Mutating a nanobody against a Xanthomonas GDSL-type esterase/lipase

The target is a GDSL-type esterase/lipase family protein from Xanthomonas.

Target sequence (possibly a single domain): NAGISGGRVLRDRMGQNALARLDRDVLAQPGVRTLILLMGINDISWYGTPFAPDDAPVPAEDLIAGYRQVLQRAQAHGLRVIGATLTPFEGALPDSPIPGYYSPQKEAVRQQVNAWLRAGNGFDAILDFDALLRDPAHPTRMRADMDSGDHLHPGDAGYAAMAEAAAQLLGATAAASTSAATDAVDTDAAAR

Starting nanobody, numbered sequentially along the chain: QVQLQESGGGTVQPGGSLKLSCSAAPEPGYTPIAMGWFRQAPGQEREFVAGIIGGFGSTYYADSVKGRFTISRDNAMNAVYLQMNSVKAEDTAVYYCAALYPKRTNGKVRSFLYWGQGTQVTVSS

The two are predicted to dock like this:
């Protein structure tokens, strides 16, 4: 398990392509009532690295515009939409460092997107995974006990903590809802 | 250990097409974080051609090949392909497959970048 699969599903080309993937992977699935958006880190991290050297920097406003488009379409189809903050990634992939994968500029974008997410901005709820997984003494870094060892993907404890937080939110929301429908289809891998 | 095997290289006329393949034979439990194609022409440094990132397969291209080359992946075969269309003389190079794979060792996950041996592509009239 390489991480939270939902973020990768809805991250690419925040705009035109994100809506097509929403339609295919979420709206076409029967019984889906809740969408958790776990996306953005790859939009921030890969540009300018050797695997995407010609791609332009992605400013926070582009990511936010993509979030708004997904949010608007999902809510128009009756889904409850939960946003999730982007988790720390300083020092990621230490055994084969990828030049440019992390930078102060990319961290600033992560912080801007997280601030926007924490402000609510139309989401039905927010899962603050950044606060959950970060090292309080070094908040650009993941806590060692939550880390898989590569400083990017949560380890077993990290995924368990994310799953617990999501379950509590969905349980409380489901208790207030009249629906017996299943939870979001594109959930994180920690539910395993 | 991950082993990358490239195939499909050869000679092609300008304007023609060629398809490169790279298959990995990873040990069980390995899923690539990134796979890609790089190339090196004589007297030049190795340069990026195309990449495919993550389980979803987001793709990236060097400006020099956009619209002409397409990277794709076969998840079941753990293989990546490079479809080269409308080739030009400047596409002549040795093409290398690269993959960034996680490896579980002693309860930790570490990720390593692997390279293939290369396959020659020659564009000549």
């Amino acid at each position: 398990n390489a991480g939270i699969s939902g973020g990768r599903v809805l991250r690419d080309r925040m705009g035109q392509n994100a809506l097509a993937r929403l339609d295919r992977d979420v709206l076409a699935q029967p019984g889906v009532r809740t969408l958790i958006l776990l996306m953005g880190i790859n939009d921030i991290s890969w540009y300018g690295t050797p695997f995407a050297p010609d791609d332009a920097p992605v400013p926070a406003e582009d990511l936010i515009a993509g979030y708004r488009q997904v949010l608007q379409r999902a809510q128009a189809h009756g889904l409850r939409v939960i946003g999730a903050t982007l988790t720390p990634f300083e020092g990621a992939l230490p055994d084969s460092p990828i030049p440019g994968y992390y930078s102060p500029q990319k961290e600033a974008v992560r912080q801007q997107v997280n601030a926007w997410l924490r402000a609510g901005n139309g989401f039905d709820a927010i899962l603050d995974f950044d606060a959950l997984l970060r090292d309080p003494a070094h908040p650009t870094r993941m806590r060692a006990d939550m880390d898989s060892g590569d400083h990017l993907h949560p380890g077993d404890a990290g995924y368990a903590a994310m799953a617990e937080a999501a379950a509590q939110l969905l349980g409380a929301t489901a208790a207030a809802s009249t629906s017996a429908a299943t939870d979001a289809v594109d959930t994180d891998a920690a539910a395993r | 250990q991950v082993q990358l095997q490239e195939s499909g290289g050869g000679t092609v006329q300008p304007g023609g097409s060629l398809k490169l393949s790279c298959s990995a034979a990873p040990e069980p439990g390995y899923t690539p974080i990134a796979m890609g194609w790089f190339r090196q022409a004589p007297g030049q440094e190795r340069e990026f051609v195309a990449g495919i990132i993550g389980g979803f397969g987001s793709t990236y291209y060097a400006d020099s090949v956009k619209g002409r080359f397409t990277i794709s992946r076969d998840n079941a075969m753990n293989a990546v392909y490079l479809q080269m269309n409308s080739v030009k003389a400047e596409d002549t190079a040795v093409y290398y497959c690269a993959a960034l794979y996680p490896k579980r060792t002693n309860g930790k996950v570490r990720s390593f970048l692997y390279w293939g041996q290369g396959t020659q592509v020659t564009v000549s009239s």

All structures and effects described here come from a structure prediction model, not from measurement, and real binding may differ.

The first variant was G55T/V109F, and its predicted binding was weaker than that of the starting nanobody. In CDR2, G55 had no lasting contact, and threonine only grazed target D188. In CDR3, F109 kept valine's backbone hydrogen bond and contact with target S148, so the larger ring gained no new partner. The nanobody also moved on the target, and its framework F48 lost target A52. Either mutation could have been responsible.

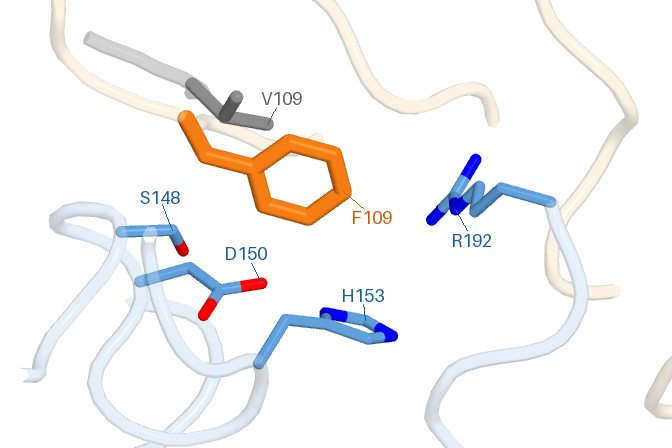
V109F near target S148, D150 and H153, with the old side chain in gray, the new one in orange and target residues in blue. Here and below, any dashes link polar atoms that lie close in one sampled model; the text goes by what most predictions agree on, which may be fewer bonds.

I53V/F56Y, both in CDR2, was predicted to be helpful. Valine, one carbon shorter than isoleucine, stayed against target W46 but gave up target F51. Y56 kept the phenylalanine's contact with target R21 and traded target D12 for R11, plausible company for a ring with a polar hydroxyl. Elsewhere, nanobody Y60 reached target W46, and nanobody R104 formed a salt bridge with target D156. The gain may have come from these indirect changes. The pair became the current lead.

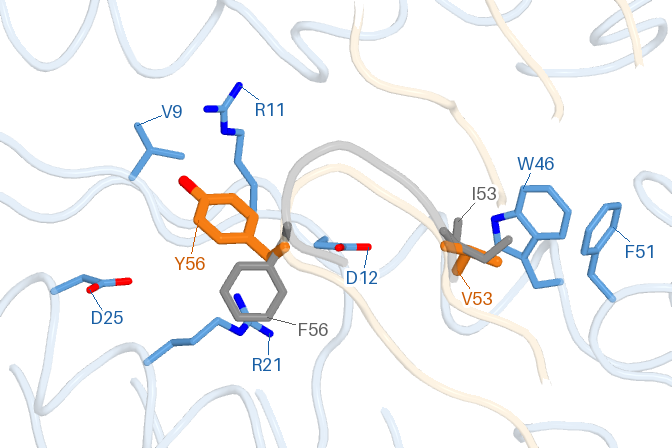
I53V/F56Y with target R11, D12, R21, W46 and F51.

With P102L added in CDR3, predicted binding was stronger again. Proline had touched A191 near the target's C-terminus, whereas leucine lay against target H153. The binding position adjusted, with nanobody V109 reaching target D150 and the S111 side chain hydrogen bonding to the backbone of target S96, although the R104 salt bridge was lost. Removing proline's backbone constraint may have let the loop settle more closely. P102L was carried forward.

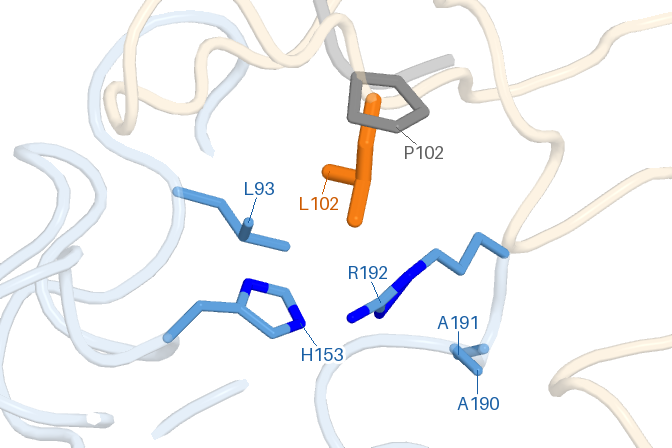
P102L with target L93, H153 and A191.

G55F/S111A weakened predicted binding relative to that lead. Phenylalanine at 55 found no consistent partner, just like glycine. A111 kept the backbone hydrogen bond to target S96 and touched target L93, but without a hydroxyl it could not make serine's side-chain bond to the S96 backbone. That loss is a reasonable suspect, though the two mutations were not separated.

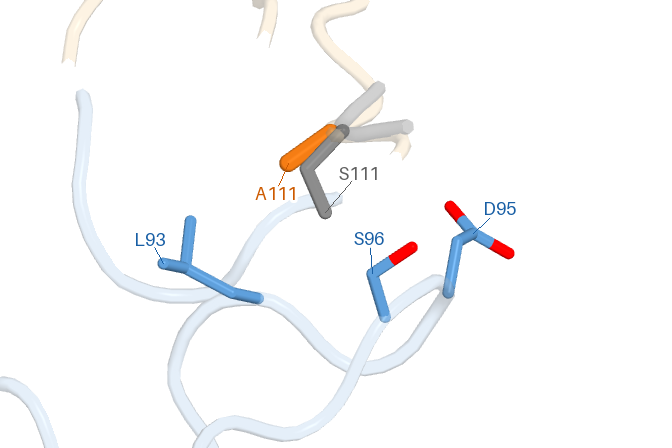
S111A beside target L93, D95 and S96.

Next came I33F/A34V in CDR1, which was predicted to strengthen binding. Isoleucine had only brushed target W46 and L93, while phenylalanine rested against both and extended to Y101, L152 and H153. These aromatic and aliphatic residues make a natural setting for a flat, nonpolar ring. V34 kept alanine's partners, target W46 and F51. Nanobody L100 also gained contact with target S96, and S111 added a backbone hydrogen bond to target D95. The contacts point toward F33, but valine may have contributed, and both joined the current lead.

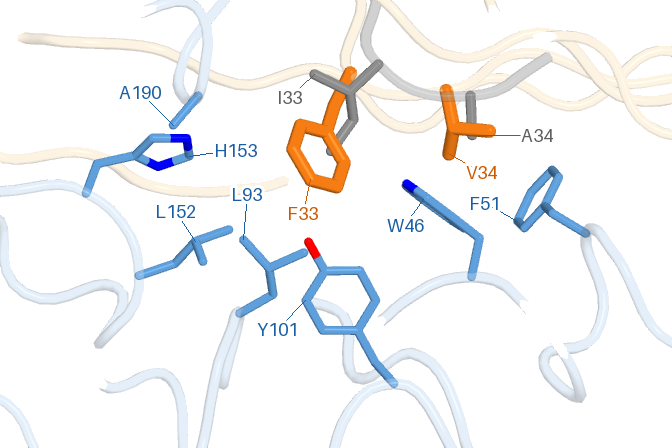
I33F/A34V among target W46, F51, L93, Y101, L152 and H153.

T59I in CDR2 left predicted binding essentially unchanged. Both side chains only skimmed target R13, so the more hydrophobic one had little to bury against. Nanobody S58 gained contact with that arginine while Y60 lost its hydrogen bond to it. The lead kept threonine.

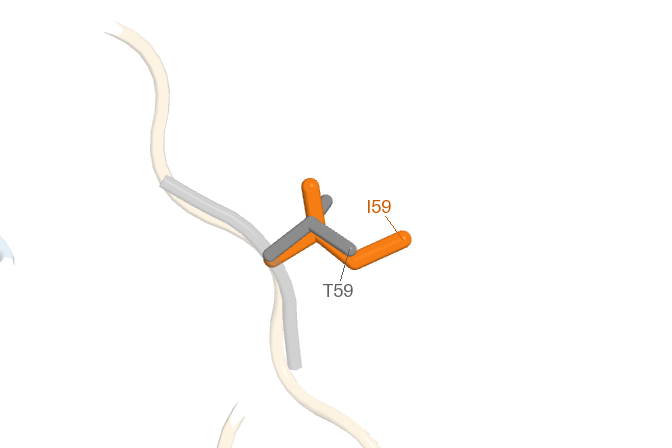
T59I, with no target residue near enough to be drawn.

S58E/V109E was predicted to be harmless but no improvement. In CDR2, glutamate lay against the oppositely charged target R13, which serine had hardly reached. E109 preserved the backbone bond to target S148 but put a negative charge beside target D150. Nanobody R104 regained its salt bridge with target D156 and also met the P154 backbone and Y159. Favorable and unfavorable effects may have cancelled, and neither mutation was kept.

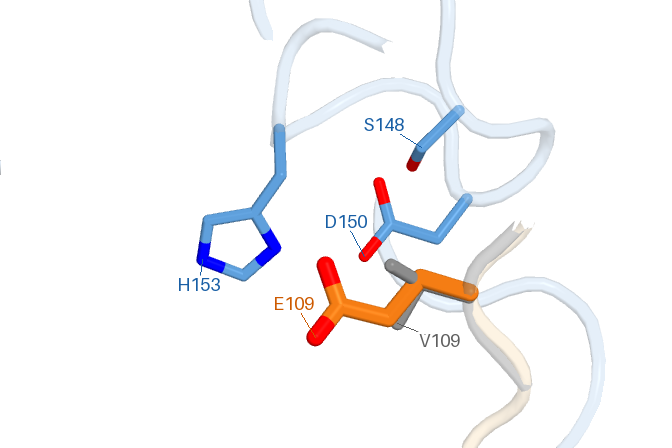
V109E near target S148, D150 and H153.

Y56V made no appreciable difference to predicted binding. In the lead, tyrosine touched target R11, D12 and R21 and made a backbone hydrogen bond to D12. Valine retained contact with D12 and R21 but lost R11 and that bond, while nanobody R104 bonded to the backbone of target P154. An aromatic ring seemed dispensable here, though the lead stayed as it was.

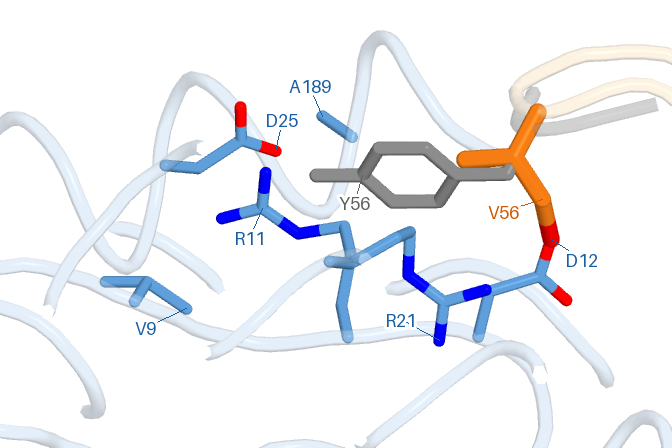
Y56V with target R11, D12 and R21.

For Y56G/R110K, predicted binding again matched the lead. Glycine left only a faint contact with target D12. In CDR3, lysine kept the positive charge but scarcely reached target D95, which arginine had leaned against. Since both contacts could fade together without a clear cost, neither side chain was likely to be an anchor. The pair was not adopted.

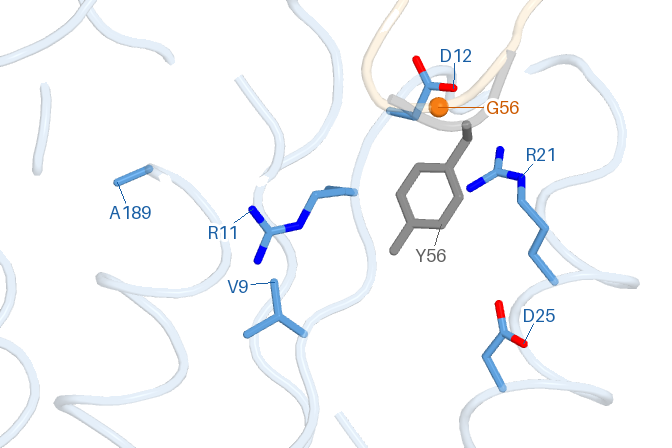
Y56G with target R11, D12 and R21.

F33H/Y60L made predicted binding much weaker. The nanobody took up a different binding arrangement, in which H33 touched target M14 instead of the cluster around W46 and L93. In CDR2, Y60 had hydrogen bonded to target R13 and lain against R13, W46, A52 and D55, while leucine ended up by target T49, P50 and P99. Histidine is smaller and more polar than phenylalanine, and leucine lacks tyrosine's ring and hydroxyl, so either could have undermined the original fit.

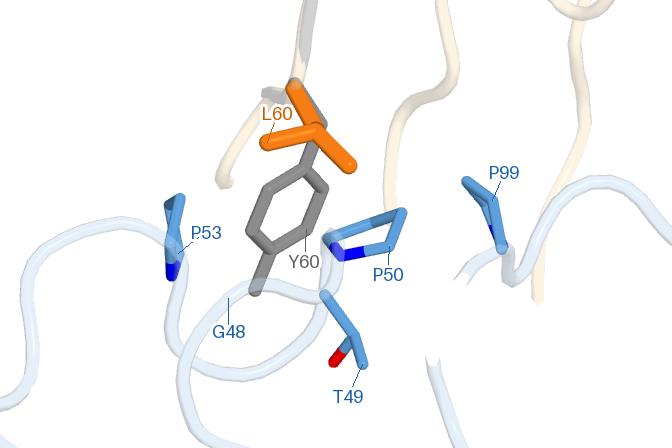
Y60L near target T49, P50 and P99, with the old binder superposed on the new pose.

F33T/G107Y was predicted to be very harmful. The short, polar threonine held none of phenylalanine's contacts. In CDR3, glycine had sat lightly against target S148, G155 and D156, and tyrosine found no stable partner. The nanobody moved, separating its Y60 from target W46 and its L100 from target S96. Vacating the hydrophobic site is a likely cause, but a bulky replacement for glycine may also have distorted the loop.

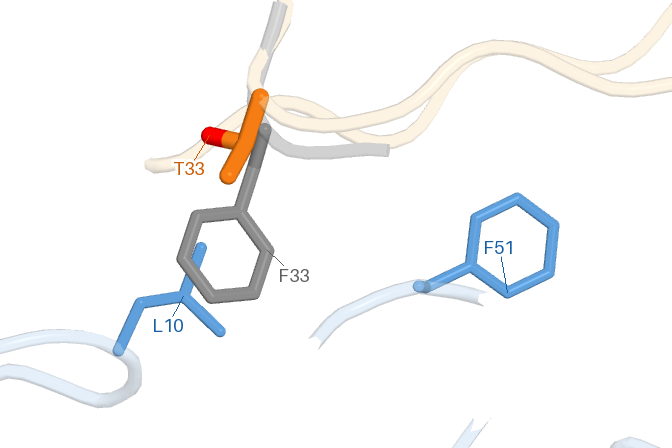
F33T with target L10 and F51, the old binder overlaid on the new pose.

G55W on its own was neutral for predicted binding and was not kept. Tryptophan reached A189 near the target's C-terminus, where glycine had no partner, and nanobody R104 bonded to target P154. In exchange, nanobody Y56 lost contact with target R11 and D12, and Y60 lost its hydrogen bond to R13. Tolerance of so large a residue suggests that bulk at 55 was not what hurt the earlier pairs, shifting suspicion toward V109F and S111A.

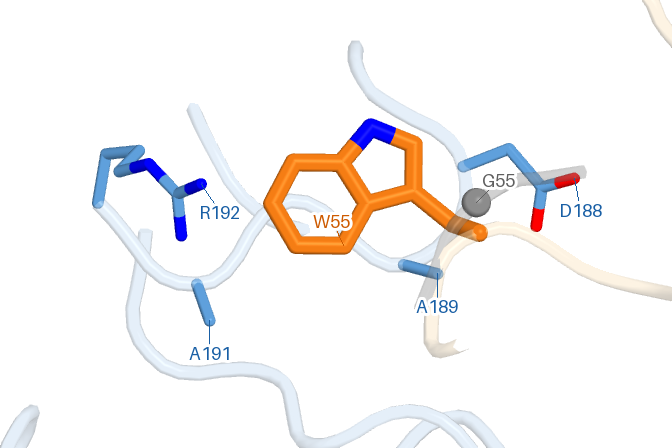
G55W near target D188, A189 and A191.

Predicted binding held level with L113F in CDR3. Leucine had made a backbone hydrogen bond to target S96, whereas phenylalanine lost it and met target F51. The bond between nanobody R104 and target P154 appeared again. This looked like an even trade of a polar contact for an aromatic one, and leucine stayed.

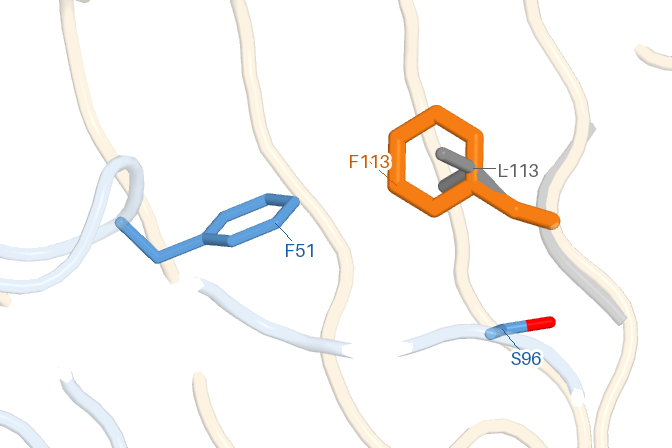
L113F with target F51 and S96.

The single mutation F33W gave weaker predicted binding. Tryptophan still touched target W46, L93 and L152 but missed Y101 and H153, and nanobody L100 came away from target S96 and I98. The larger ring probably could not seat as well and disturbed the neighboring CDR3. Together with the histidine and threonine variants, this suggests a site suited to phenylalanine's size and nonpolar character.

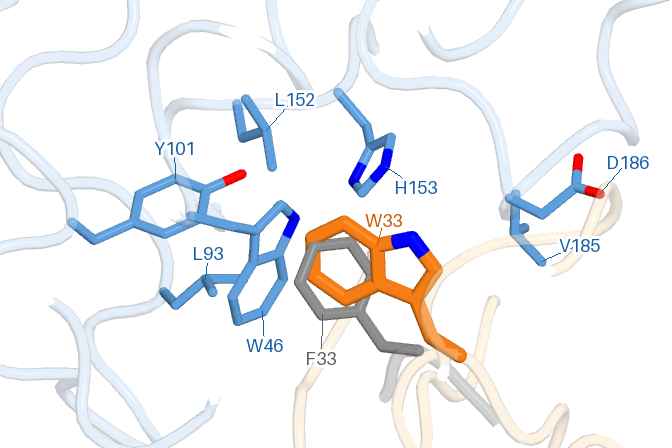
F33W among target W46, L93, Y101, L152 and H153.

G36F, at the end of CDR1, was predicted to be severely harmful. Glycine had been in marginal contact with target F51, and with phenylalanine the complex could not be modelled reliably, so there were no new contacts to interpret. One possibility is that the ring occupied space needed by F51, and another is that it upset the nanobody's own packing.

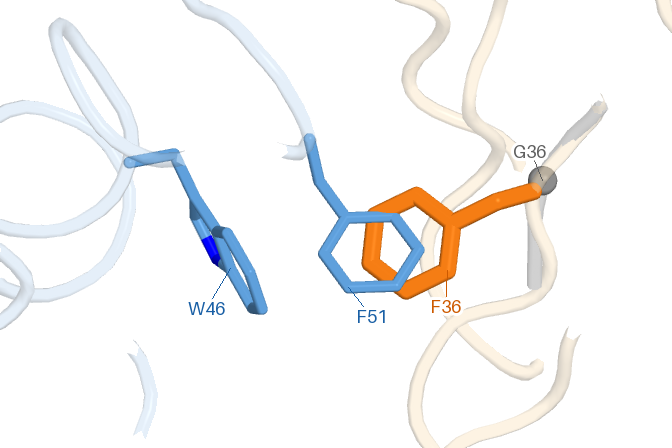
G36F beside target W46 and F51, with the variant placed on the earlier design's pose.

Reverting position 56 with Y56F had no clear effect on predicted binding, and tyrosine was retained. Phenylalanine kept only target R21, losing R11 and D12. Nanobody F33 slipped off target H153, while R104 bonded to target P154. The hydroxyl thus seemed unnecessary, hinting that I53V mattered more in the earlier pair, although the surrounding sequence had since changed.

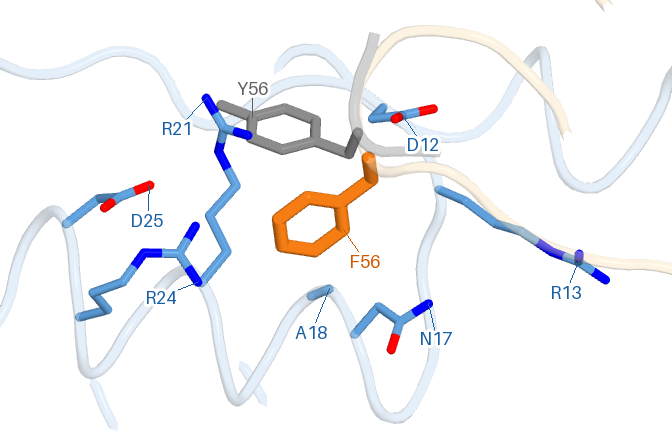
Y56F near target D12, R13 and R21.

T31K/G51A was predicted to be neither helpful nor harmful, and was left out. In CDR1, lysine reached target A190, where threonine had no regular contact. In CDR2, alanine's methyl group firmed up a glancing contact with target F51. Nanobody R104 also touched target A191 and R192. Most of these additions involved the target's alanine-rich tail, which is probably flexible and may offer little grip.

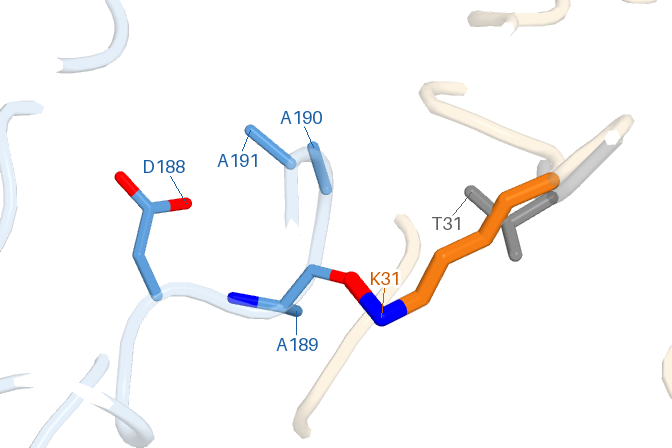
T31K near target D188, A189, A190 and A191.

With P32N/S111V, predicted binding fell sharply. In CDR1, proline had no persistent contact and asparagine merely brushed target A189. V111 touched target L93 and S96 but lost all of serine's hydrogen bonds to D95 and S96. Nanobody L100 gained target F51, while F33 lost Y101, L152 and H153. Proline may have been holding its neighbor F33 in place, and the serine bonds may have been securing CDR3, but this pair cannot distinguish the two explanations.

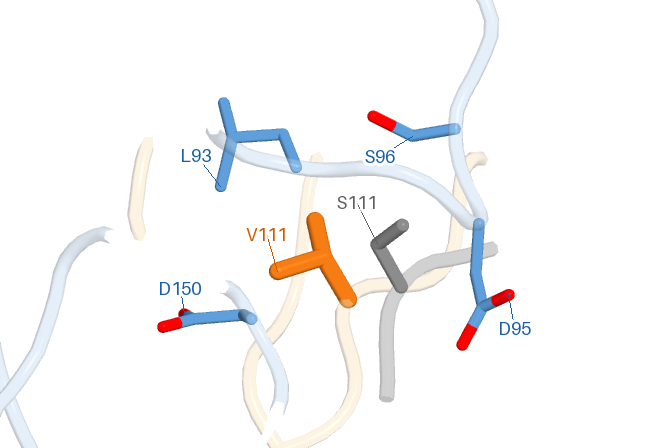
S111V beside target L93, D95 and S96.

The best design overall was therefore the lead carrying I33F/A34V/I53V/F56Y/P102L. Its predicted binding was much stronger than that of the starting nanobody, and its interface was modelled with confidence.

Final sequence: QVQLQESGGGTVQPGGSLKLSCSAAPEPGYTPFVMGWFRQAPGQEREFVAGIVGGYGSTYYADSVKGRFTISRDNAMNAVYLQMNSVKAEDTAVYYCAALYLKRTNGKVRSFLYWGQGTQVTVSS

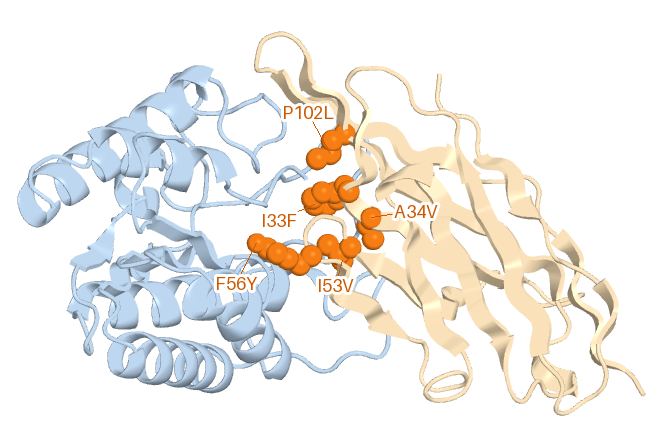
The final complex, with the target in pale blue, the nanobody in pale orange and side chains differing from the start as orange spheres.

For this target, the predictions favor a binder that covers the hydrophobic surface around W46 and F51. Phenylalanine at nanobody position 33 fits the site formed by target W46, L93, Y101, L152 and H153, supported by valines at 34 and 53 and by framework F38 and F48 against target F51. Leucine is favored over proline at 102. Tyrosine at 60 links target W46 to R13, and CDR3 adds hydrogen bonds from S111 to target D95 and S96 and from the backbone of 109 to target S148. Keeping Y60 and S111 looks prudent, although each was only changed alongside another residue.

Nanobody positions 55, 56 and 59 appear tolerant, and extra contacts with the target's tail brought no predicted benefit. The clearest things to avoid are phenylalanine in place of G36 and tryptophan at 33. On the less certain evidence of paired mutations, the predictions also disfavor a polar residue at 33, a ring at 107 or 109, and replacing P32.